The target is an MPN domain-containing protein from Flavobacteriaceae, and the sequence may cover just one of its domains.

Target sequence: METNATTHDLMRPYEVTLHYKRPLFNTMKKISSSRDSSHLLKEFINPNILDVKEFFWTIFLSRANCVLGIATIGCGDVTGVMVNIREIFQLTLLFHATHIIVAHNHPSGKLTPSEKDQKITRKLQRGVALFDVKLLDHLILTSESYYSFSDNGIL

Starting minibinder: MELEEIFFIASDREELLQLAMSAVAQALEEDDDLEVEMERDDTTITLYFYDKDSDDVFKRITIRVR

In silico complex, binder last:
């Protein structure tokens, strides 16, 4: 298949085709720990926003835990309600991801997950599992540290 | 309450997954107490929606490749 035939901007219901290209160096970032996830996200994120307001991100991963992409999903002072679950699912399909990691920040610096944080995590976990996708972790980021649901036994 | 049944036709397997994912995501966004179960084969996905405190399915969505 030629590289440009299936990537044009025209969207048709029956002919939308996902096509992507691995980096030129054939090097992909791999996640083996919550620390890797935190470092990747903090490299991606403008550090000046972490103390300003809440954002929500998703890391899309291959079965080998190689990073396929990162997306900003939501913004504002909301967990659960402002999280666009439909967008997470659409991007999961677009990237052919089999694993995902989600994250949000607490501008206050508090690392403890709220009840809303826990509810959205469970909703996402149950939802993606129907499609054989695993939610590996949920990170809470602050400018100085992070909290991992998985490391703390609640995921 | 009576069972609500909704049917969709998909043009191919990719659209089948897209419609199913959209339906699940919408349900999860709208209701904190909703449970979803799925049955599928190569041409059909059926989604069953029920309240987490009840065994009674109140909505069923069937999506089939033509």

All structures and outcomes here were computed, with no affinity measurements behind them.

## Mutant 1

L17Q with A25K was far inferior to the starting design by the score. Binder L17 had brushed target L93 and F131, while A25, in the same helix, had nestled against target I85, R86 and F89. The mutant could not be placed reliably, perhaps because a long, charged lysine did not fit where a methyl group had sat.

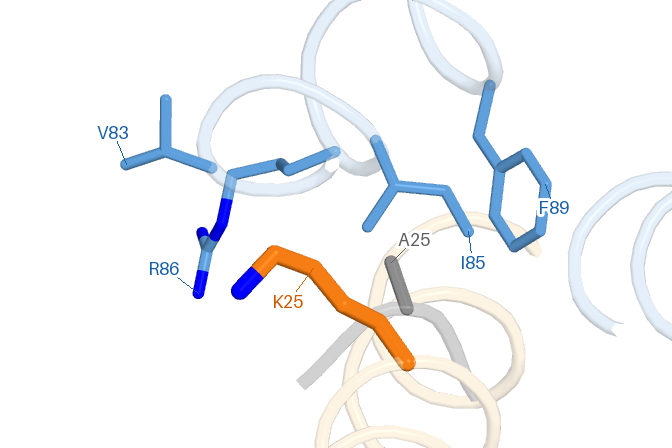
A25K near target V83, I85, R86 and F89, with the old side chain gray, the new one orange and target residues blue. These views use one predicted model apiece and draw its polar contacts as dashes; only those that persist from model to model count as bonds in the text.

## Mutant 2

A20G with E35R underperformed the start in silico. Glycine kept only a trace of alanine's contact with target F131. On the binder's second strand, E35 had formed a salt bridge with target R126, which the like-charged arginine only grazed. Either loss could have outweighed a new contact between binder L17 and target L93.

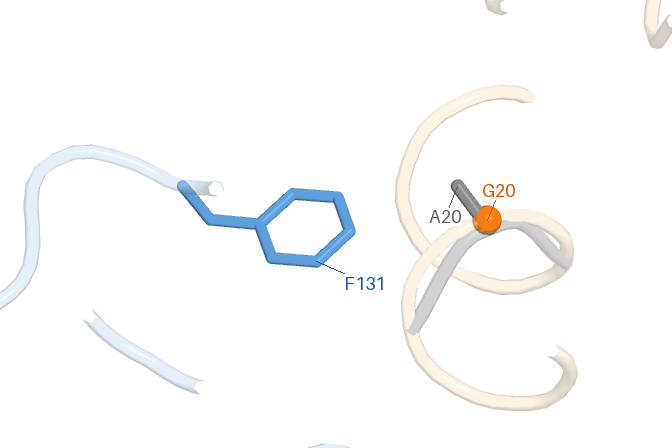
A20G beside target F131, with the old binder overlaid on the new pose.

## Mutant 3

Together, A20L, A25M, E29R and E35D were predicted to weaken binding severely. No dependable pose emerged. Both helix alanines had lain against the target, so larger residues may have crowded it. E29R also put a positive charge where glutamate had paired with target R86 and hydrogen-bonded to the backbone of I85 and R86.

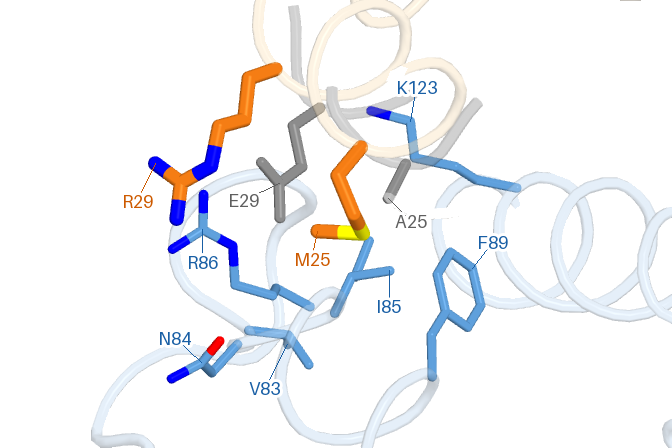
A25M and E29R with target V83, N84, I85, R86, F89 and K123.

## Mutant 4

S22D with L34V came out ahead in the prediction and became the best design so far. Helix residue S22 had skimmed target R86, and aspartate lightly touched both R86 and Q90. Position 34 made no lasting contact either way, and binder Q18 lost its hold on target L93. An acid near R86 may have helped, but the contacts did not clearly explain the gain.

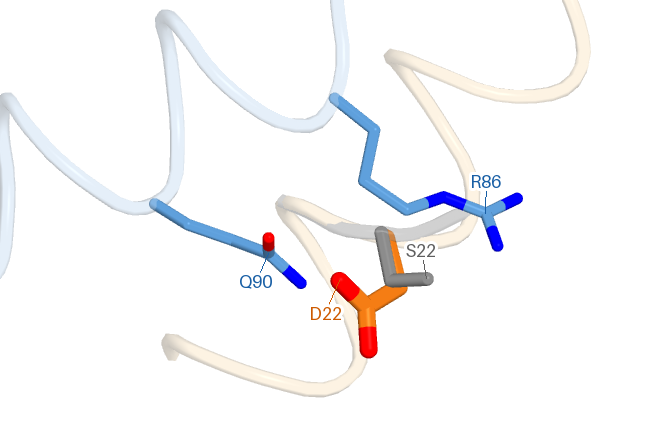
S22D beside target R86 and Q90.

## Mutant 5

The combination of L17R, V24A, A25P and L28Y fell far behind in the prediction. R17 hydrogen-bonded to the backbone of target F131, and Y28 spread over target I85, F89, K123 and G127. However, position 24 lost target F89 and L130, binder M21 lost F89, and P25 and E29 lost I85. Proline, which lacks a backbone NH, may also have distorted the helix.

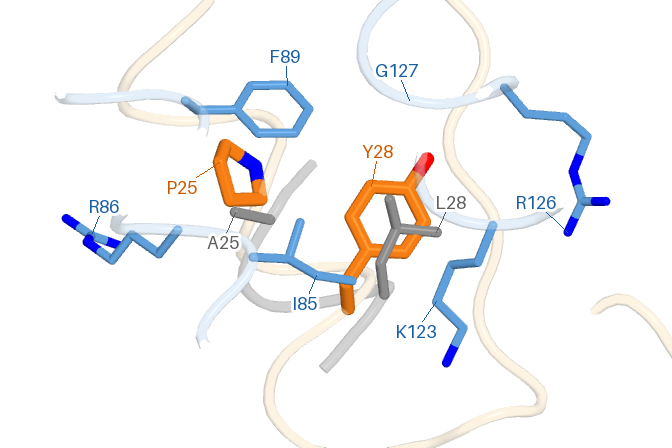
L28Y and A25P with target I85, R86, F89, K123, R126 and G127.

## Mutant 6

D22R with V24A was predicted to weaken binding sharply. Valine had rested against target F89, L130 and F131, whereas alanine reached only F131, probably leaving that hydrophobic patch underfilled. R22 brought a like charge near target R86. New contacts from binder L17 and Q18 to target L93 did not compensate.

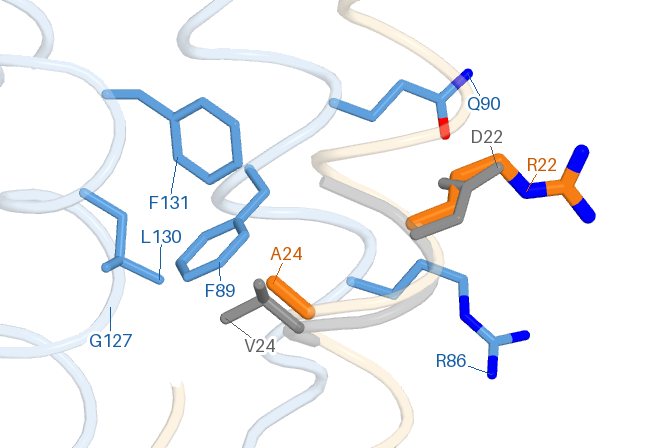
V24A and D22R with target R86, F89, Q90, G127, L130 and F131.

## Mutant 7

E14F with L17T was superior by the score, and both edits were carried forward with S22D and L34V. Near the start of the helix, E14 had made no stable contact and L17 had only grazed target F131. Now F14, T17 and Q18 all lay against target L93. Covering this leucine plausibly extended the hydrophobic interface.

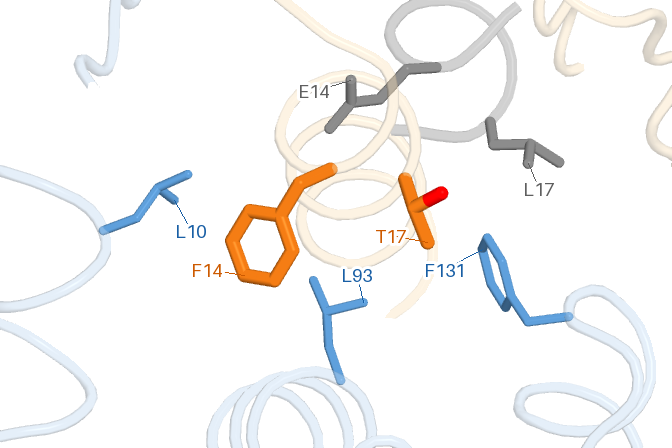
L17T and E14F near target L10, L93 and F131.

## Mutant 8

E35W with R40M came out behind the best design so far in the prediction. Tryptophan leaned on target R126 but could not replace glutamate's salt bridge, a likely cost. Farther along the strand, methionine gave up arginine's faint contacts with target L130 and F131.

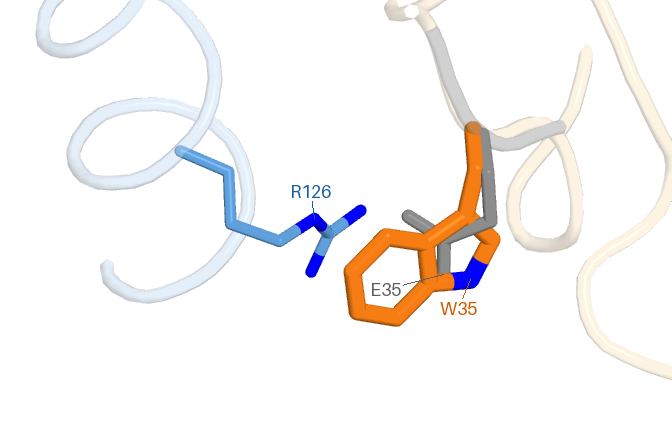
E35W beside target R126.

## Mutant 9

A mutant carrying E15D, L19M, Q26K and M38F underperformed heavily in silico. Its position on the target was uncertain. Binder E15 and L19 had made no regular contact, Q26 had brushed target R86, and M38 had sat against target L130 and F131. A rigid ring at 38 or a positive charge near R86 could have been responsible.

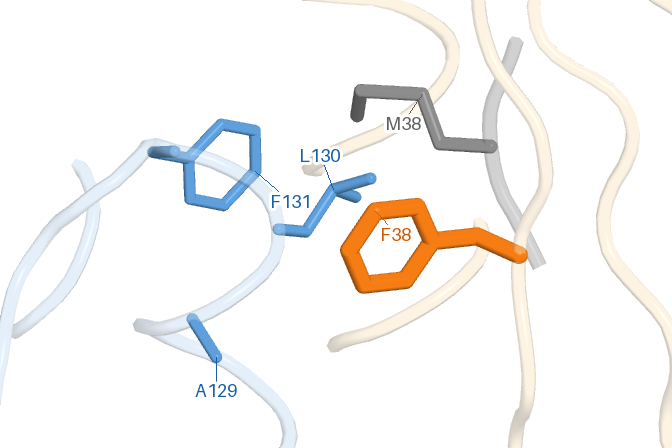
M38F with target A129, L130 and F131.

## Mutant 10

F14A with E15Y proved far inferior by the score. Alanine lost phenylalanine's contact with target L93, and binder T17 came away from that leucine too. Position 15 stayed clear of the target before and after, so uncovering L93 was the likelier cause.

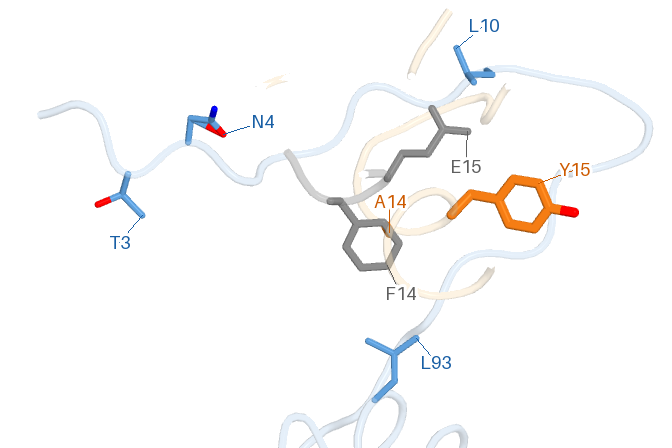
F14A and E15Y near target T3, N4, L10 and L93.

## Mutant 11

L19F with A25I was predicted to weaken binding greatly. Position 19 still made no lasting contact. I25 kept target R86 and F89 but lost I85, while binder F14, T17 and Q18 all left target L93. Binder K52 also approached the like-charged target R122. The bulkier residue at 25 may have levered the helix out of place.

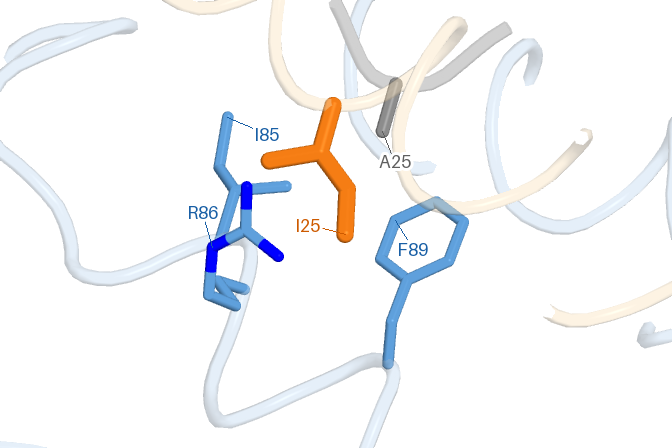
A25I with target I85, R86 and F89.

## Mutant 12

E29G with E35Y underperformed in silico. Near the end of the helix, E29 had lain against target I85 and hydrogen-bonded to the backbone of I85 and R86, while glycine merely skimmed I85. Tyrosine touched target R126 without the former salt bridge. Losing both carboxylates probably cost more than the ring supplied.

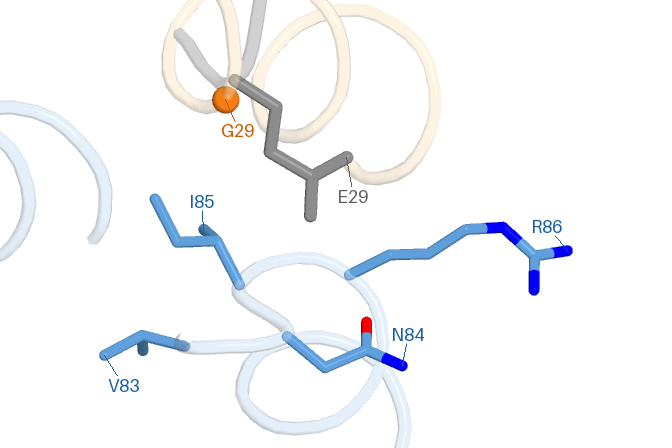
E29G near target V83, N84, I85 and R86.

## Mutant 13

L19E with M38Q was inferior by the score. Glutamine kept methionine's contact with target L130 and added a hydrogen bond to its backbone, but lost F131. This suggested that nonpolar coverage was worth more here, although L19E, which made no target contact, could have affected the binder's fold.

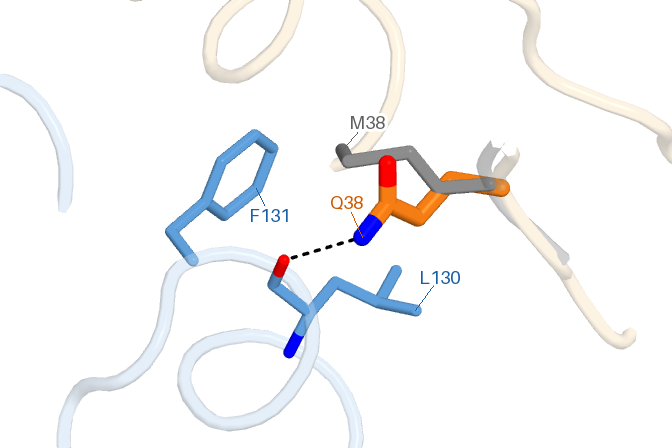
M38Q beside target L130 and F131.

## Mutant 14

F7Y, L28V, E29D and E35D together left the design far behind in the prediction. Position 7 remained off the interface, and V28 preserved the backbone hydrogen bond to target K123. D29 lost the hydrogen bonds to target I85 and R86, and D35 lost the R126 salt bridge, while binder K52 drew near that arginine. Aspartate, one carbon shorter than glutamate, apparently lacked the reach.

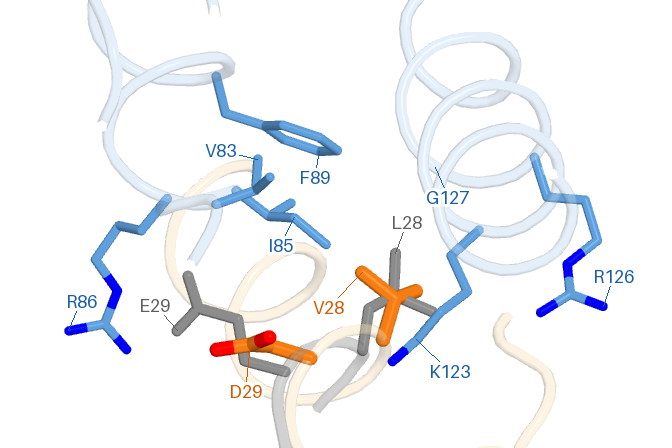
E29D and L28V with target V83, I85, R86, F89, K123, R126 and G127.

## Mutant 15

Q26W with V36W underperformed by a wide margin in silico, and the complex could not be modelled with confidence. Binder Q26 had only brushed target R86, whereas V36 had sat directly against target L130. Tryptophan may have been too large for that strand position.

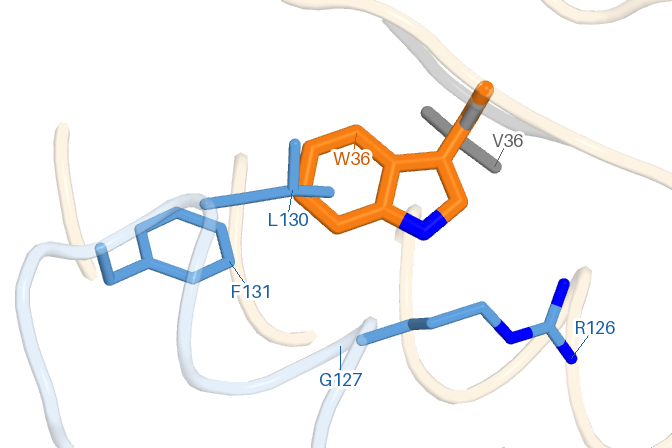
V36W overlaid on the earlier design's pose, with target R126, G127, L130 and F131.

## Mutant 16

Combining F14Y, Q26Y, L28R and V36A was predicted to weaken binding drastically. There was no trustworthy pose to explain why. The edits added a hydroxyl near target L93, a ring near R86 and a positive charge near K123, and shrank the side chain touching L130.

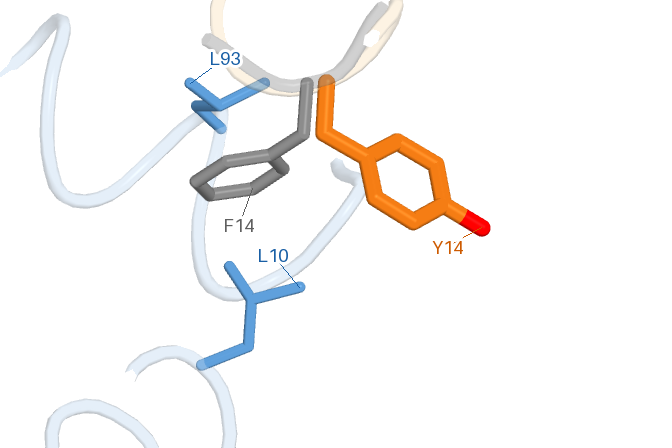
F14Y overlaid on the earlier design's pose, with target L10 and L93.

## Mutant 17

By the score, the mutant with D22K, D32E, E35H and R66F was far inferior. In the binder's loop, E32 retained aspartate's salt bridge to target K123, and position 66 stayed off the interface. H35 lost the bridge to target R126, and K22 lay against the like-charged R86. Poorer charge matching at these arginines was a plausible cause.

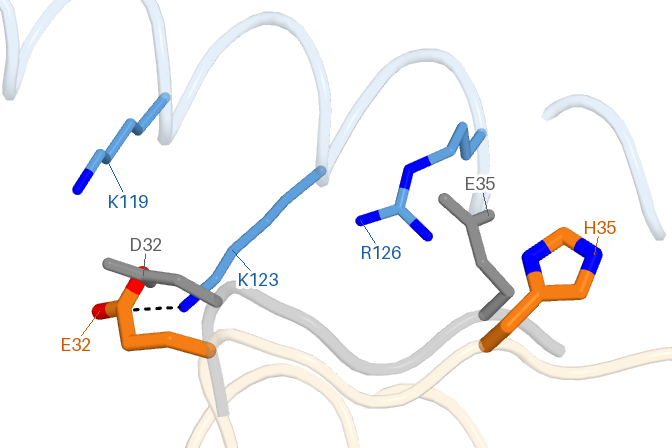
D32E and E35H with target K119, K123 and R126.

## Mutant 18

Q18S, V36I, M38L and D41T together outperformed the best design so far in silico, and all were kept. S18 traded glutamine's contact with target L93 for hydrogen bonds to Q90, including one involving backbone. I36 still touched target L130, and L38 both L130 and F131, perhaps more snugly. Position 41 made no contact before or after. No single edit could be credited.

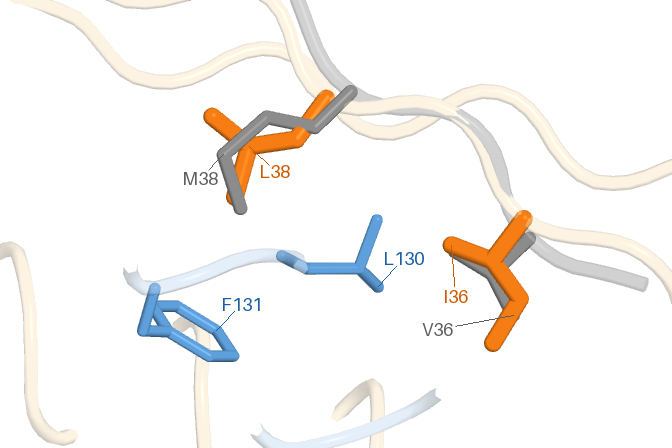
M38L and V36I beside target L130 and F131.

## Mutant 19

R40K with D56E left predicted binding essentially unchanged, and neither was kept. K40 formed a salt bridge with target D132 where arginine had made no stable contact, and loop position 56 stayed away from the target. The new bridge may have been too exposed to add much.

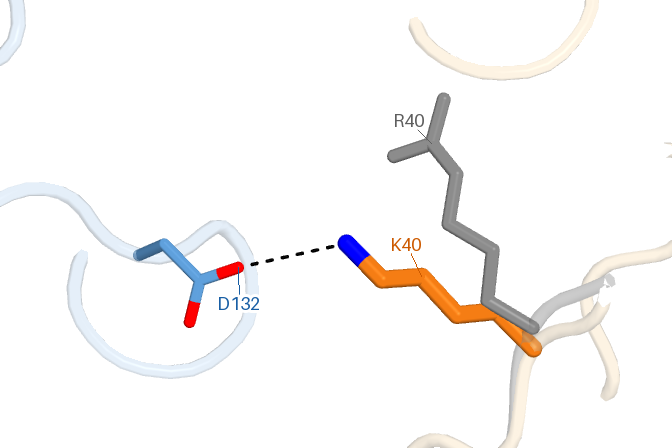
R40K beside target D132.

## The overall best design

Mutant 18 was the best overall, far superior to the start by the score, with a confidently predicted interface. It carried E14F, L17T, Q18S, S22D, L34V, V36I, M38L and D41T.

Final sequence: MELEEIFFIASDRFELTSLAMDAVAQALEEDDDVEIELERTDTTITLYFYDKDSDDVFKRITIRVR

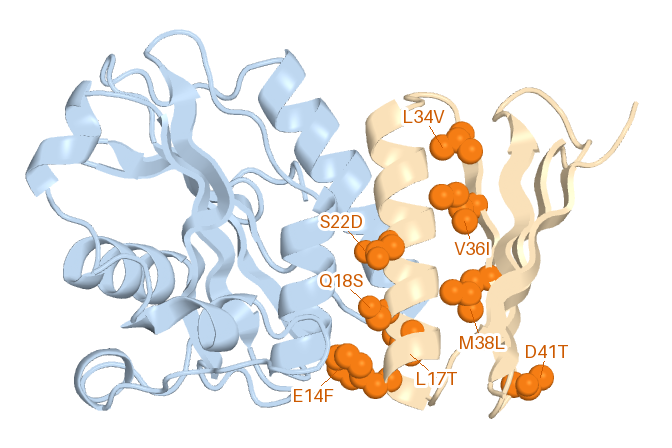
The final complex, with the target pale blue, the binder pale orange and side chains that differ from the start as orange spheres.

## What the target wants

The predictions favored nonpolar coverage of target F89, L93, L94, L130 and F131. The binder's helix supplied F14, T17, A20, M21 and V24, and its second strand added the medium-sized aliphatic I36 and L38. Position 25, against target I85, R86 and F89, appeared to need a small residue, since every mutant replacing its alanine fared much worse.

Around this patch, the predictions favored acids facing the target's basic residues. In the final model, binder D22 paired with R86, D32 with K119 and K123, and E35 with R126. Binder S18 and D22 hydrogen-bonded to target Q90, E29 to the backbone of I85, and L28 through a backbone bond to K123.

The predictions argued against positive charge at binder position 22, replacing glutamate at 29 or 35 even with aspartate, shrinking 14 or 24, and aromatic rings at 36 or 38. Every mutant combined several edits, so these single-position preferences remained inferences.